Interviewer: The target is a Glyco_hydro_18 domain-containing protein from Spiruromorpha: MAYDLHGHWETNVDLHSKLHPTKGETTNIGTSNTAYAANYWANKGVPKRKIIIGISTYGRGWTLADPKKNAIGSAALSKSSPSTIFPDGGKAAYLEICKYLKEGGRETVEKDGIGAVLIKGKQWFGYDNEKTIKSKMEWLKREGFGGAFIWSLDSDDFTGKSCGKGQYPLTSAVWKELTNNKKSSNFLV

The starting nanobody is: QVQLQESGGGLVQAGGSLRLSCAASGSTFGIDAMGWYRQAPGKEREFVAGILLGVLTSYADSVKGRFTISRDNDTVYLQMNSLKPEDTAVYYCAANRLFFMLGLDLIDYWGQGTQVTVSS

Co-folded model of the target and the binder:
């Protein structure tokens, strides 16, 4: 499981699909990240080429206690407000996140592309965008994992009408990175 | 269970064009991705172009603007324009059912290959 590592069941906001621990993370939550989860199976003897990394097209979110205290680890009151696609709350599809950004939300890409954060008033979402997917795919290739799958296509902007980036922008980012003949910078030979 | 048959290779002068075809037969339901790889003598097999879900296309940088991939049912086409001697290779059709696979050994189906030779 490379996502759903953090969510509204916790009292502090964090990225549910973050690639590596947040810099300076000193708690036991330093093992709740995609790299640790994937390497757990490799350490159990599963060949890395048979490990397929799941990529989520939805964010998990919270309602912040204080909208001015919105760094990773900040206190939350509850799960994020219901969305059209996720009426129980605590999630939003990528196409909905694109709508929130147009409605005054602010996106921050965390250092080294480990995850993206949307903040809109008290609403806080952790998710993946094209930049963080590129970082994950480069990591995946560098580590020798076998590939990726998307959960799920219907949470991506499958019509291309929400994000202004064409159909399936997240799925396209995964696929283009995995079909790219270029070696990940200077990491392979 | 699935068989891929390439056609359309041959000898062409630099600047010329070729159109490759790959017909899939057998149990083709659920093939989500089809594409082309190529292998020049002494080199590793490399990605050329692919089409996913009938709508998403991807191209290697070396062929962008010159090659166009398309799909009609279980047949994929590669239109190759402005060919260069560097495009000389055996071109292989590839197909996958579900997942984006990085390793060549994880590609579900391969064709037998068709030779493309571009003379200067």
């Amino acid at each position: 499981m490379a996502y759903d590592l953090h969510g509204h069941w916790e009292t502090n906001v964090d990225l549910h699909s973050k690639l590596h621990p947040t810099k300076g993370e000193t708690t036991n939550i330093g093992t709740s990240n995609t790299a640790y989860a994937a390497n757990y199976w490799a350490n159990k003897g599963v060949p890395k080429r048979k490990i397929i990394i799941g990529i989520s097209t939805y964010g998990r979110g919270w309602t912040l206690a204080d909208p001015k205290k919105n760094a990773i680890g900040s206190a939350a009151l509850s799960k994020s407000s219901p969305s059209t696609i996720f009426p129980d709350g605590g999630k939003a599809a990528y196409l909905e996140i694109c709508k929130y950004l147009k409605e005054g939300g602010r996106e921050t890409v965390e250092k080294d592309g480990i995850g993206a954060v949307l903040i809109k008033g008290k609403q806080w979402f952790g998710y993946d965008n094209e930049k963080t997917i590129k970082s994950k795919m480069e990591w995946l290739k560098r580590e020798g994992f076998g590939g990726a799958f998307i959960w799920s296509l219907d949470s991506d902007d499958f019509t291309g009408k929400s994000c202004g980036k064409g159909q399936y922008p997240l799925t396209s980012a995964v696929w283009k990175e995995l079909t790219n003949n270029k070696k990940s910078s200077n990491f392979l030979v | 269970q699935v068989q891929l048959q390439e056609s359309g290779g041959g000898l062409v002068q630099a600047g010329g064009s070729l159109r490759l075809s790959c017909a899939a037969s057998g149990s083709t339901f659920g093939i989500d991705a089809m594409g082309w790889y190529r292998q020049a003598p002494g080199k590793e097999r490399e990605f050329v172009a692919g089409i996913l879900l009938g709508v998403l296309t991807s191209y290697a940088d070396s062929v962008k603007g010159r090659f166009t991939i398309s799909r009609d049912n279980d047949t994929v086409y590669l239109q190759m324009n402005s060919l260069k001697p560097e495009d000389t290779a055996v071109y292989y059709c590839a197909a996958n059912r579900l997942f984006f696979m990085l390793g060549l050994d994880l590609i579900d189906y391969w064709g037998q290959g068709t030779q493309v030779t571009v003379s200067s």

Designer: All structures and mutation effects here are computed predictions, not measurements.

Interviewer: Numbering each chain sequentially, what does F100L+M101P do in CDR3?

Designer: Binder Phe100 contacts target Ala148, Ile150, Thr171, Val174 and Trp175, while Met101 meets target Ile52. The mutant outperforms in silico and becomes the parent sequence. Leu100 keeps the backbone hydrogen bond to target Ala148 and rests against Val174 and Trp175. Pro101 makes little contact, and binder Phe99 takes over at target Ile52. Proline may steady the loop, though neither mutation is isolated.

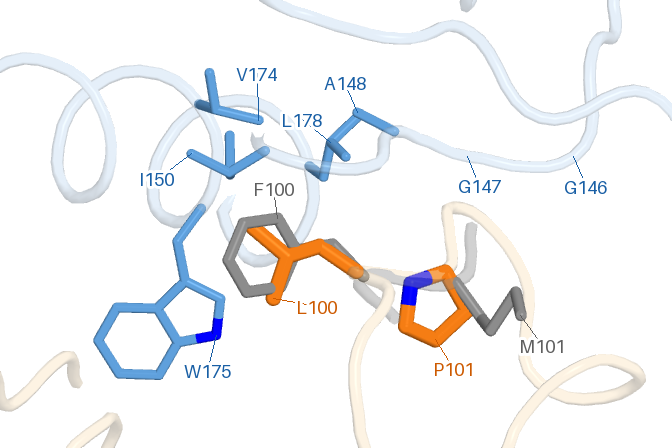
F100L+M101P is shown with old side chains gray, new ones orange and target residues, including Ala148, Val174 and Trp175, blue. In every panel, a dashed line is a polar contact in that particular model; some don't hold up in repeat predictions, and the text doesn't count them.

Interviewer: What about L52P+F99D+D105E?

Designer: Binder Leu52, in CDR2, touches target Trp175; in CDR3, Phe99 meets target Ile52 and Asp105 forms a salt bridge with target Arg49. The predicted loss is large, with no reliable placement of the binder. Replacing hydrophobic contacts with a backbone constraint and a charge may be responsible.

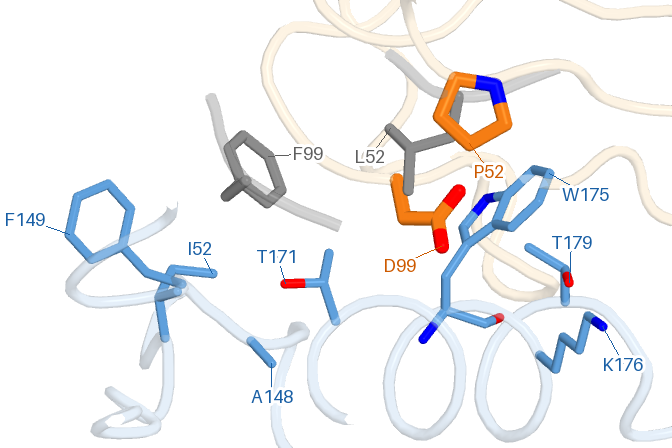
F99D+L52P is overlaid on the earlier pose, near target Ile52, Phe149 and Trp175.

Interviewer: And L56F+P101L+L102I?

Designer: CDR2's Leu56 lies against target Tyr168, Ser172 and Trp175. Binder Pro101 grazes target Gly146, and Leu102 contacts target Leu140, Lys141 and Leu178. This mutant is far inferior by the score. Its pose is uncertain, so contacts cannot explain why.

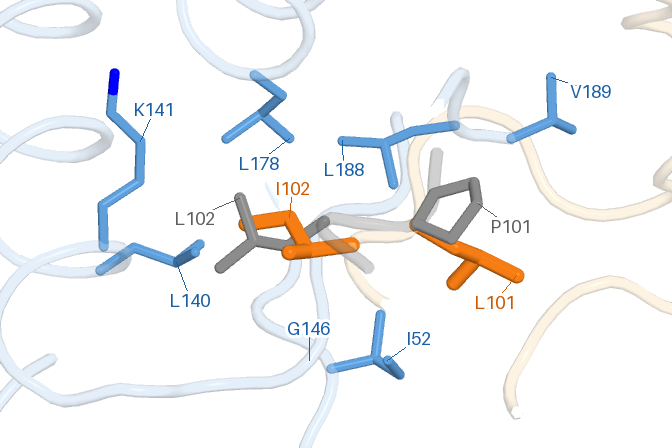
L102I+P101L appears with target Leu140, Lys141, Gly146 and Leu178.

Interviewer: How does T57P+L98R fare?

Designer: CDR2's Thr57 only brushes target Trp175 and Lys176, and CDR3's Leu98 has no stable contact. The pair is predicted to be strongly deleterious, leaving no dependable pose. An effect on loop shape or charge is possible.

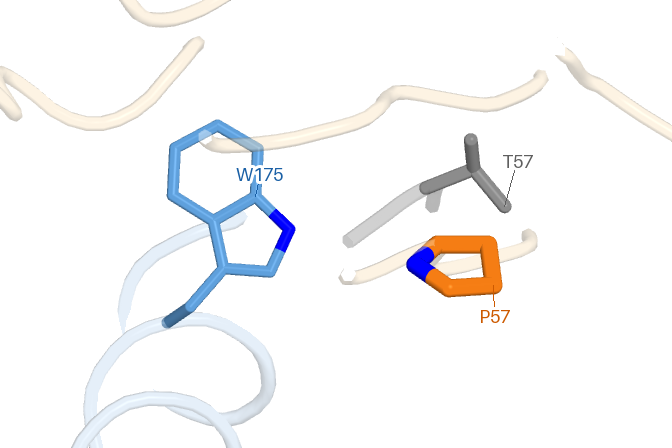
T57P is shown beside target Trp175.

Interviewer: What happens with A33P+T57P+L102R?

Designer: CDR1's Ala33 has no steady partner, Thr57 skims the target, and Leu102 meets target Leu140, Lys141 and Leu178. A large predicted gain makes this the parent sequence. Arg102 retains those contacts and the backbone bond to target Gly146, adding hydrogen bonds to the backbone of Gly144 and Phe145. Arginine plausibly fits because its aliphatic stem substitutes for leucine while its tip reaches carbonyls. Binder Pro33 now touches target Trp175, and Leu56 and Ser58 gain hydrogen bonds to target Trp175 and Thr179, so credit cannot be assigned. T57P is tolerated here, casting suspicion on L98R in the previous mutant.

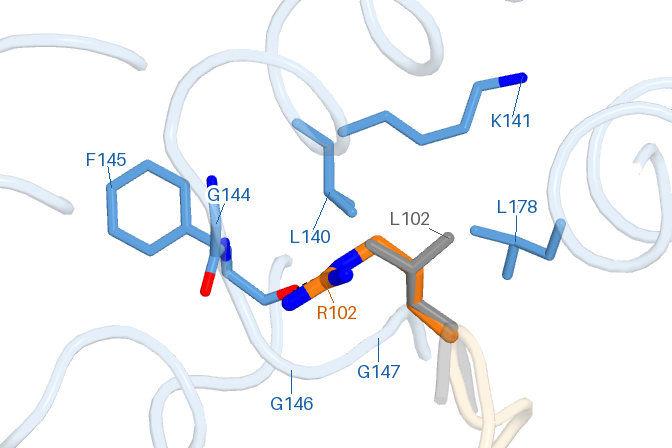
L102R is shown among target Leu140, Lys141, Gly144, Phe145 and Gly146.

Interviewer: What does G50S+L56I+P57F do in CDR2?

Designer: Binder Gly50 and Pro57 lightly touch target Trp175; Leu56 contacts target Tyr168, Thr171 and Ser172 and bonds to Trp175 through its backbone. The mutant underperforms in silico. Ser50 gains a hydrogen bond to target Trp175, but Ile56 loses its own along with the Tyr168 contact, and Phe57 finds no lasting partner. Branching closer to the backbone may fit position 56 less well.

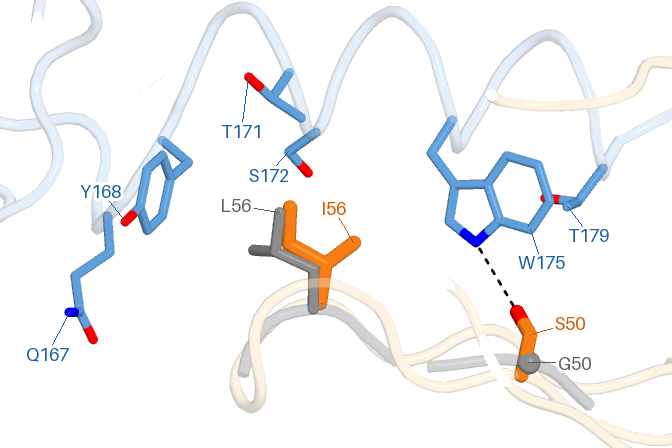
L56I+G50S appears with target Tyr168, Thr171, Ser172 and Trp175.

Interviewer: And L56W+L98W+F99W?

Designer: Binder Leu56 sits by target Tyr168, Thr171 and Ser172, Leu98 grazes target Phe149, and Phe99 meets target Ile52. These mutations are expected to reduce affinity sharply. Trp56 reaches target Gln167 instead of Tyr168 and Thr171, Trp98 stays peripheral, and Trp99 adds target Phe149. Binder Val55 loses target Tyr168 and Arg102 loses target Leu140, suggesting that the bulk disturbs the fit elsewhere.

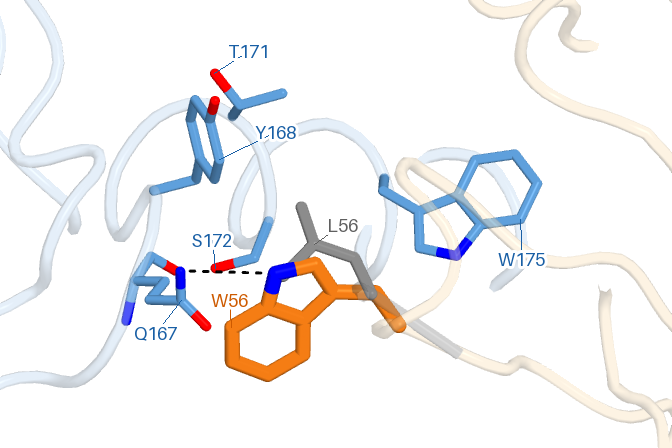
L56W is shown near target Gln167, Tyr168, Ser172 and Trp175.

Interviewer: What about L100F+P101Q+R102L?

Designer: Binder Leu100 contacts target Val174 and Trp175, Pro101 brushes target Gly146, and Arg102 bonds to the target backbone from Gly144 to Gly146. The result is a predicted loss. The pose moves and the backbone pairing slips: binder Phe100 now bonds to target Ile150, Leu102 to Ala148, and Leu104 to Gly146. The parent sequence's three residues may together hold the loop in register.

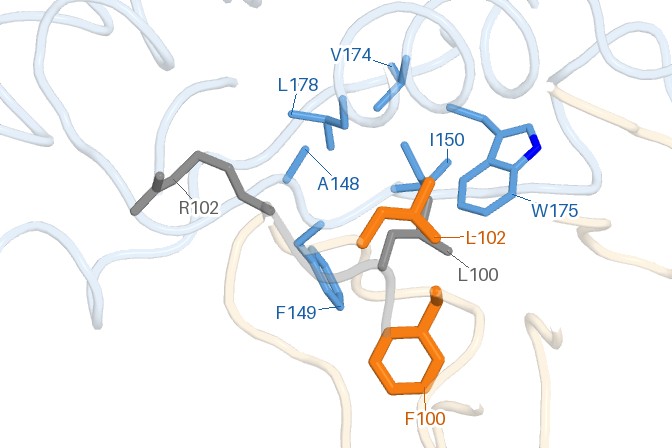
R102L+L100F appears near target Ala148, Ile150 and Trp175, with the old binder overlaid on the new pose.

Interviewer: How does F99L+L100A compare?

Designer: Binder Phe99 leans on target Ile52, and Leu100 on target Val174 and Trp175. The mutant underperforms heavily in silico. The binder repositions, neither new residue holds a contact, and Arg102 leaves target Leu140 and Lys141. Alanine is probably too small to anchor the loop, although F99L may contribute.

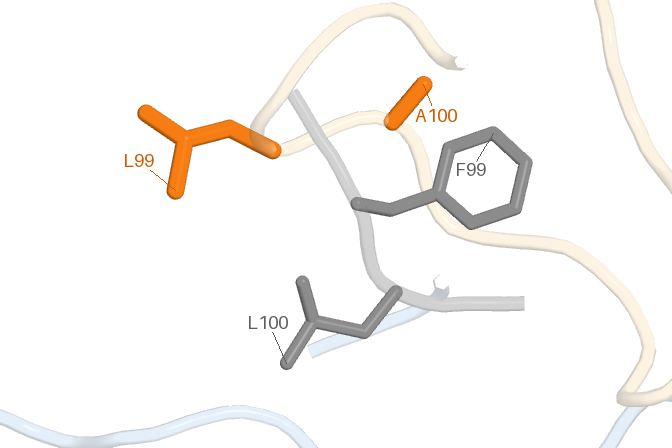
L100A+F99L is shown with the old binder overlaid on the new pose and no target residue near enough to draw.

Interviewer: And L53S+S58P+F99V?

Designer: In CDR2, Leu53 contacts target Leu153 and Tyr168, and Ser58 hydrogen-bonds to target Thr179; CDR3's Phe99 meets target Ile52. This combination is predicted to be strongly deleterious, and no trustworthy pose emerges. Removing the hydrophobic side chain at 53 or the hydroxyl at 58 could explain it.

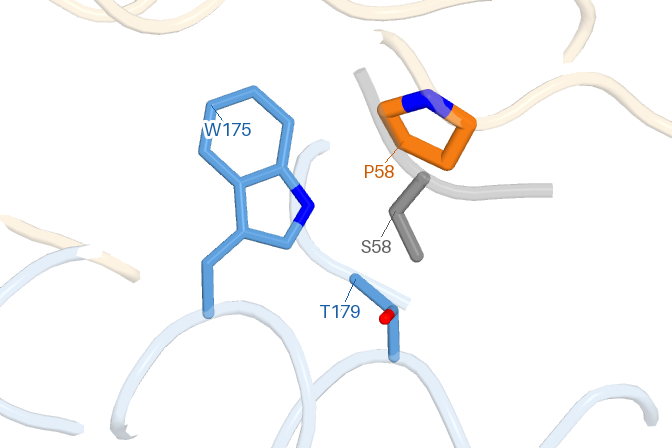
S58P is shown beside target Trp175 and Thr179.

Interviewer: What comes of L56I+L100A?

Designer: Binder Leu56 touches target Tyr168, Thr171 and Ser172, while Leu100 touches target Val174 and Trp175. The predicted loss is large, and the binder's placement is unresolved. Both leucines contact the same target helix, so changing them may loosen the hold of both loops on it.

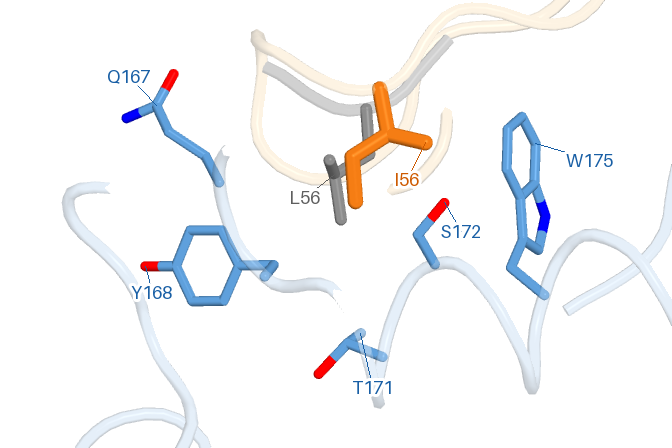
L56I appears with target Tyr168, Thr171, Ser172 and Trp175.

Interviewer: What about P57L+L100R+L106W?

Designer: Binder Pro57 skims target Trp175, Leu100 lies against target Val174 and Trp175, and CDR3's Leu106 contacts target Lys50, Ile52 and Gly146. The mutant is far inferior by the score. In an altered pose, Arg100 bonds to the backbone of target Gly146, Trp106 meets target Arg49 and Gly146, and Leu57 remains marginal. A charge probably suits the hydrophobic site at 100 poorly.

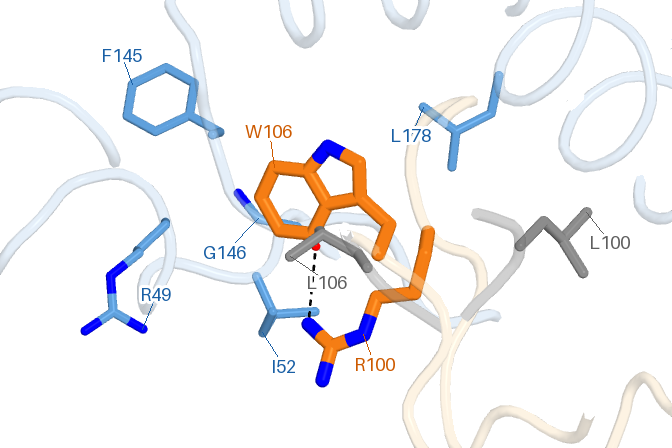
L100R+L106W appears near target Arg49, Ile52 and Gly146, with the old binder overlaid on the new pose.

Interviewer: And F99V+G103N+L104I?

Designer: Binder Phe99 touches target Ile52, while its CDR3 neighbors Gly103 and Leu104 have no consistent partners. The mutant is superior by the score and becomes the parent sequence. Val99 keeps target Ile52, and Ile104 stays unengaged. Asn103 contacts target Arg49 and pairs backbone to backbone with Gly146, a plausible but unisolated source of the gain. Binder Leu100 trades target Trp175 for Ile150, and Arg102 trades its bond to target Gly144 for one to Leu178, near the like-charged Lys141.

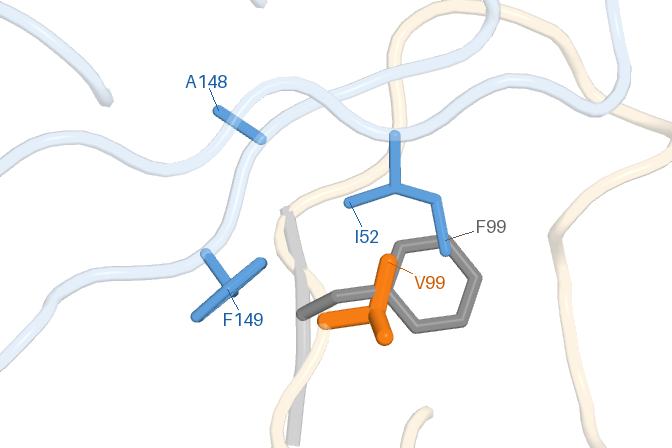
F99V is shown with target Ile52, Ala148 and Phe149.

Interviewer: How does L53V+L56I+L100Y fare?

Designer: Binder Leu53 contacts target Leu153 and Tyr168, Leu56 meets target Tyr168, Thr171 and Ser172, and Leu100 touches target Ile150 and Val174. The set is expected to reduce affinity greatly. Val53 loses target Leu153, Ile56 holds only target Trp175, and Tyr100 exchanges target Val174 for Thr171 and Trp175. Leucine's length and shape seem to matter beyond hydrophobicity alone.

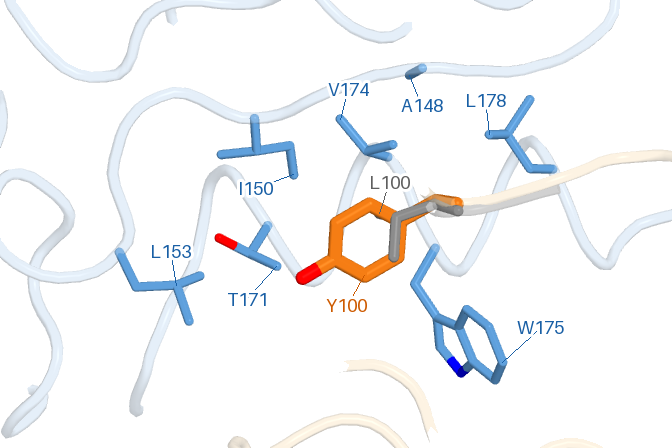
L100Y appears among target Ala148, Ile150, Thr171 and Trp175.

Interviewer: What does L52Y+P57M+P101Q do?

Designer: Binder Leu52 rests on target Trp175, which Pro57 grazes, and Pro101 brushes target Gly146, Gly147 and Leu178. The mutant underperforms in silico by a wide margin. Tyr52 adds target Thr171, while Met57 and Gln101 make scant contact. Hydrogen bonds from binder Leu56 to target Trp175 and from Arg102 to target Leu178 disappear, perhaps through crowding by tyrosine or lost proline rigidity.

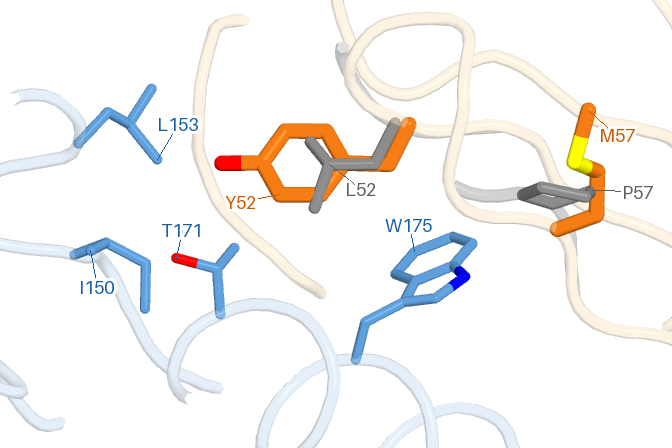
L52Y+P57M is shown near target Ile150, Leu153, Thr171 and Trp175.

Interviewer: Which design is best overall?

Designer: It carries A33P+T57P+F99V+L100's substitution F100L, along with M101P+L102R+G103N+L104I, and far outperforms the start in silico: QVQLQESGGGLVQAGGSLRLSCAASGSTFGIDPMGWYRQAPGKEREFVAGILLGVLPSYADSVKGRFTISRDNDTVYLQMNSLKPEDTAVYYCAANRLVLPRNIDLIDYWGQGTQVTVSS

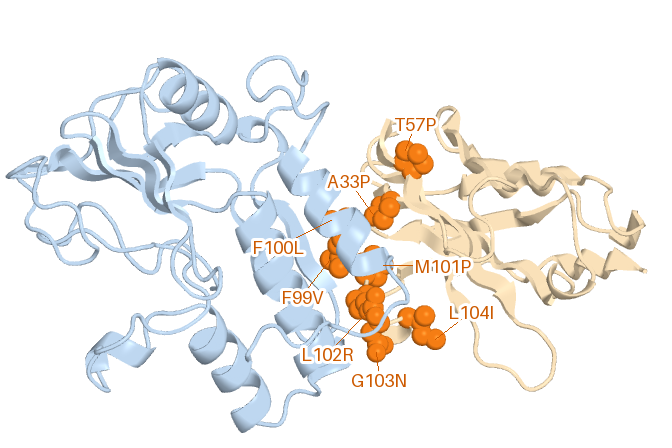
The final complex shows the target in pale blue, the binder in pale orange and side chains differing from the start as orange spheres.

Interviewer: What does this target want from a binder?

Designer: The predictions favor hydrophobic coverage around target Tyr168 and Trp175 by binder Pro33, Leu52, Leu53, Val55 and Leu56, with Ser58's hydroxyl and framework Phe47 at target Thr179. They also favor a CDR3 whose backbone pairs with target Gly146 and Ala148. That loop does best with leucine at 100, proline at 101, a long hydrogen-bond donor such as arginine at 102, and asparagine at 103. Valine suffices at 99, acidic Asp105 pairs with target Arg49, and Leu106 covers target Lys50 and Ile52.

The predictions disfavor tiny, charged or aromatic replacements at 100, isoleucine or aromatics at 56, shorter side chains at 53, proline at 52 or 58, and losing Pro101. Because every mutant combines mutations, these preferences at single positions remain inferences.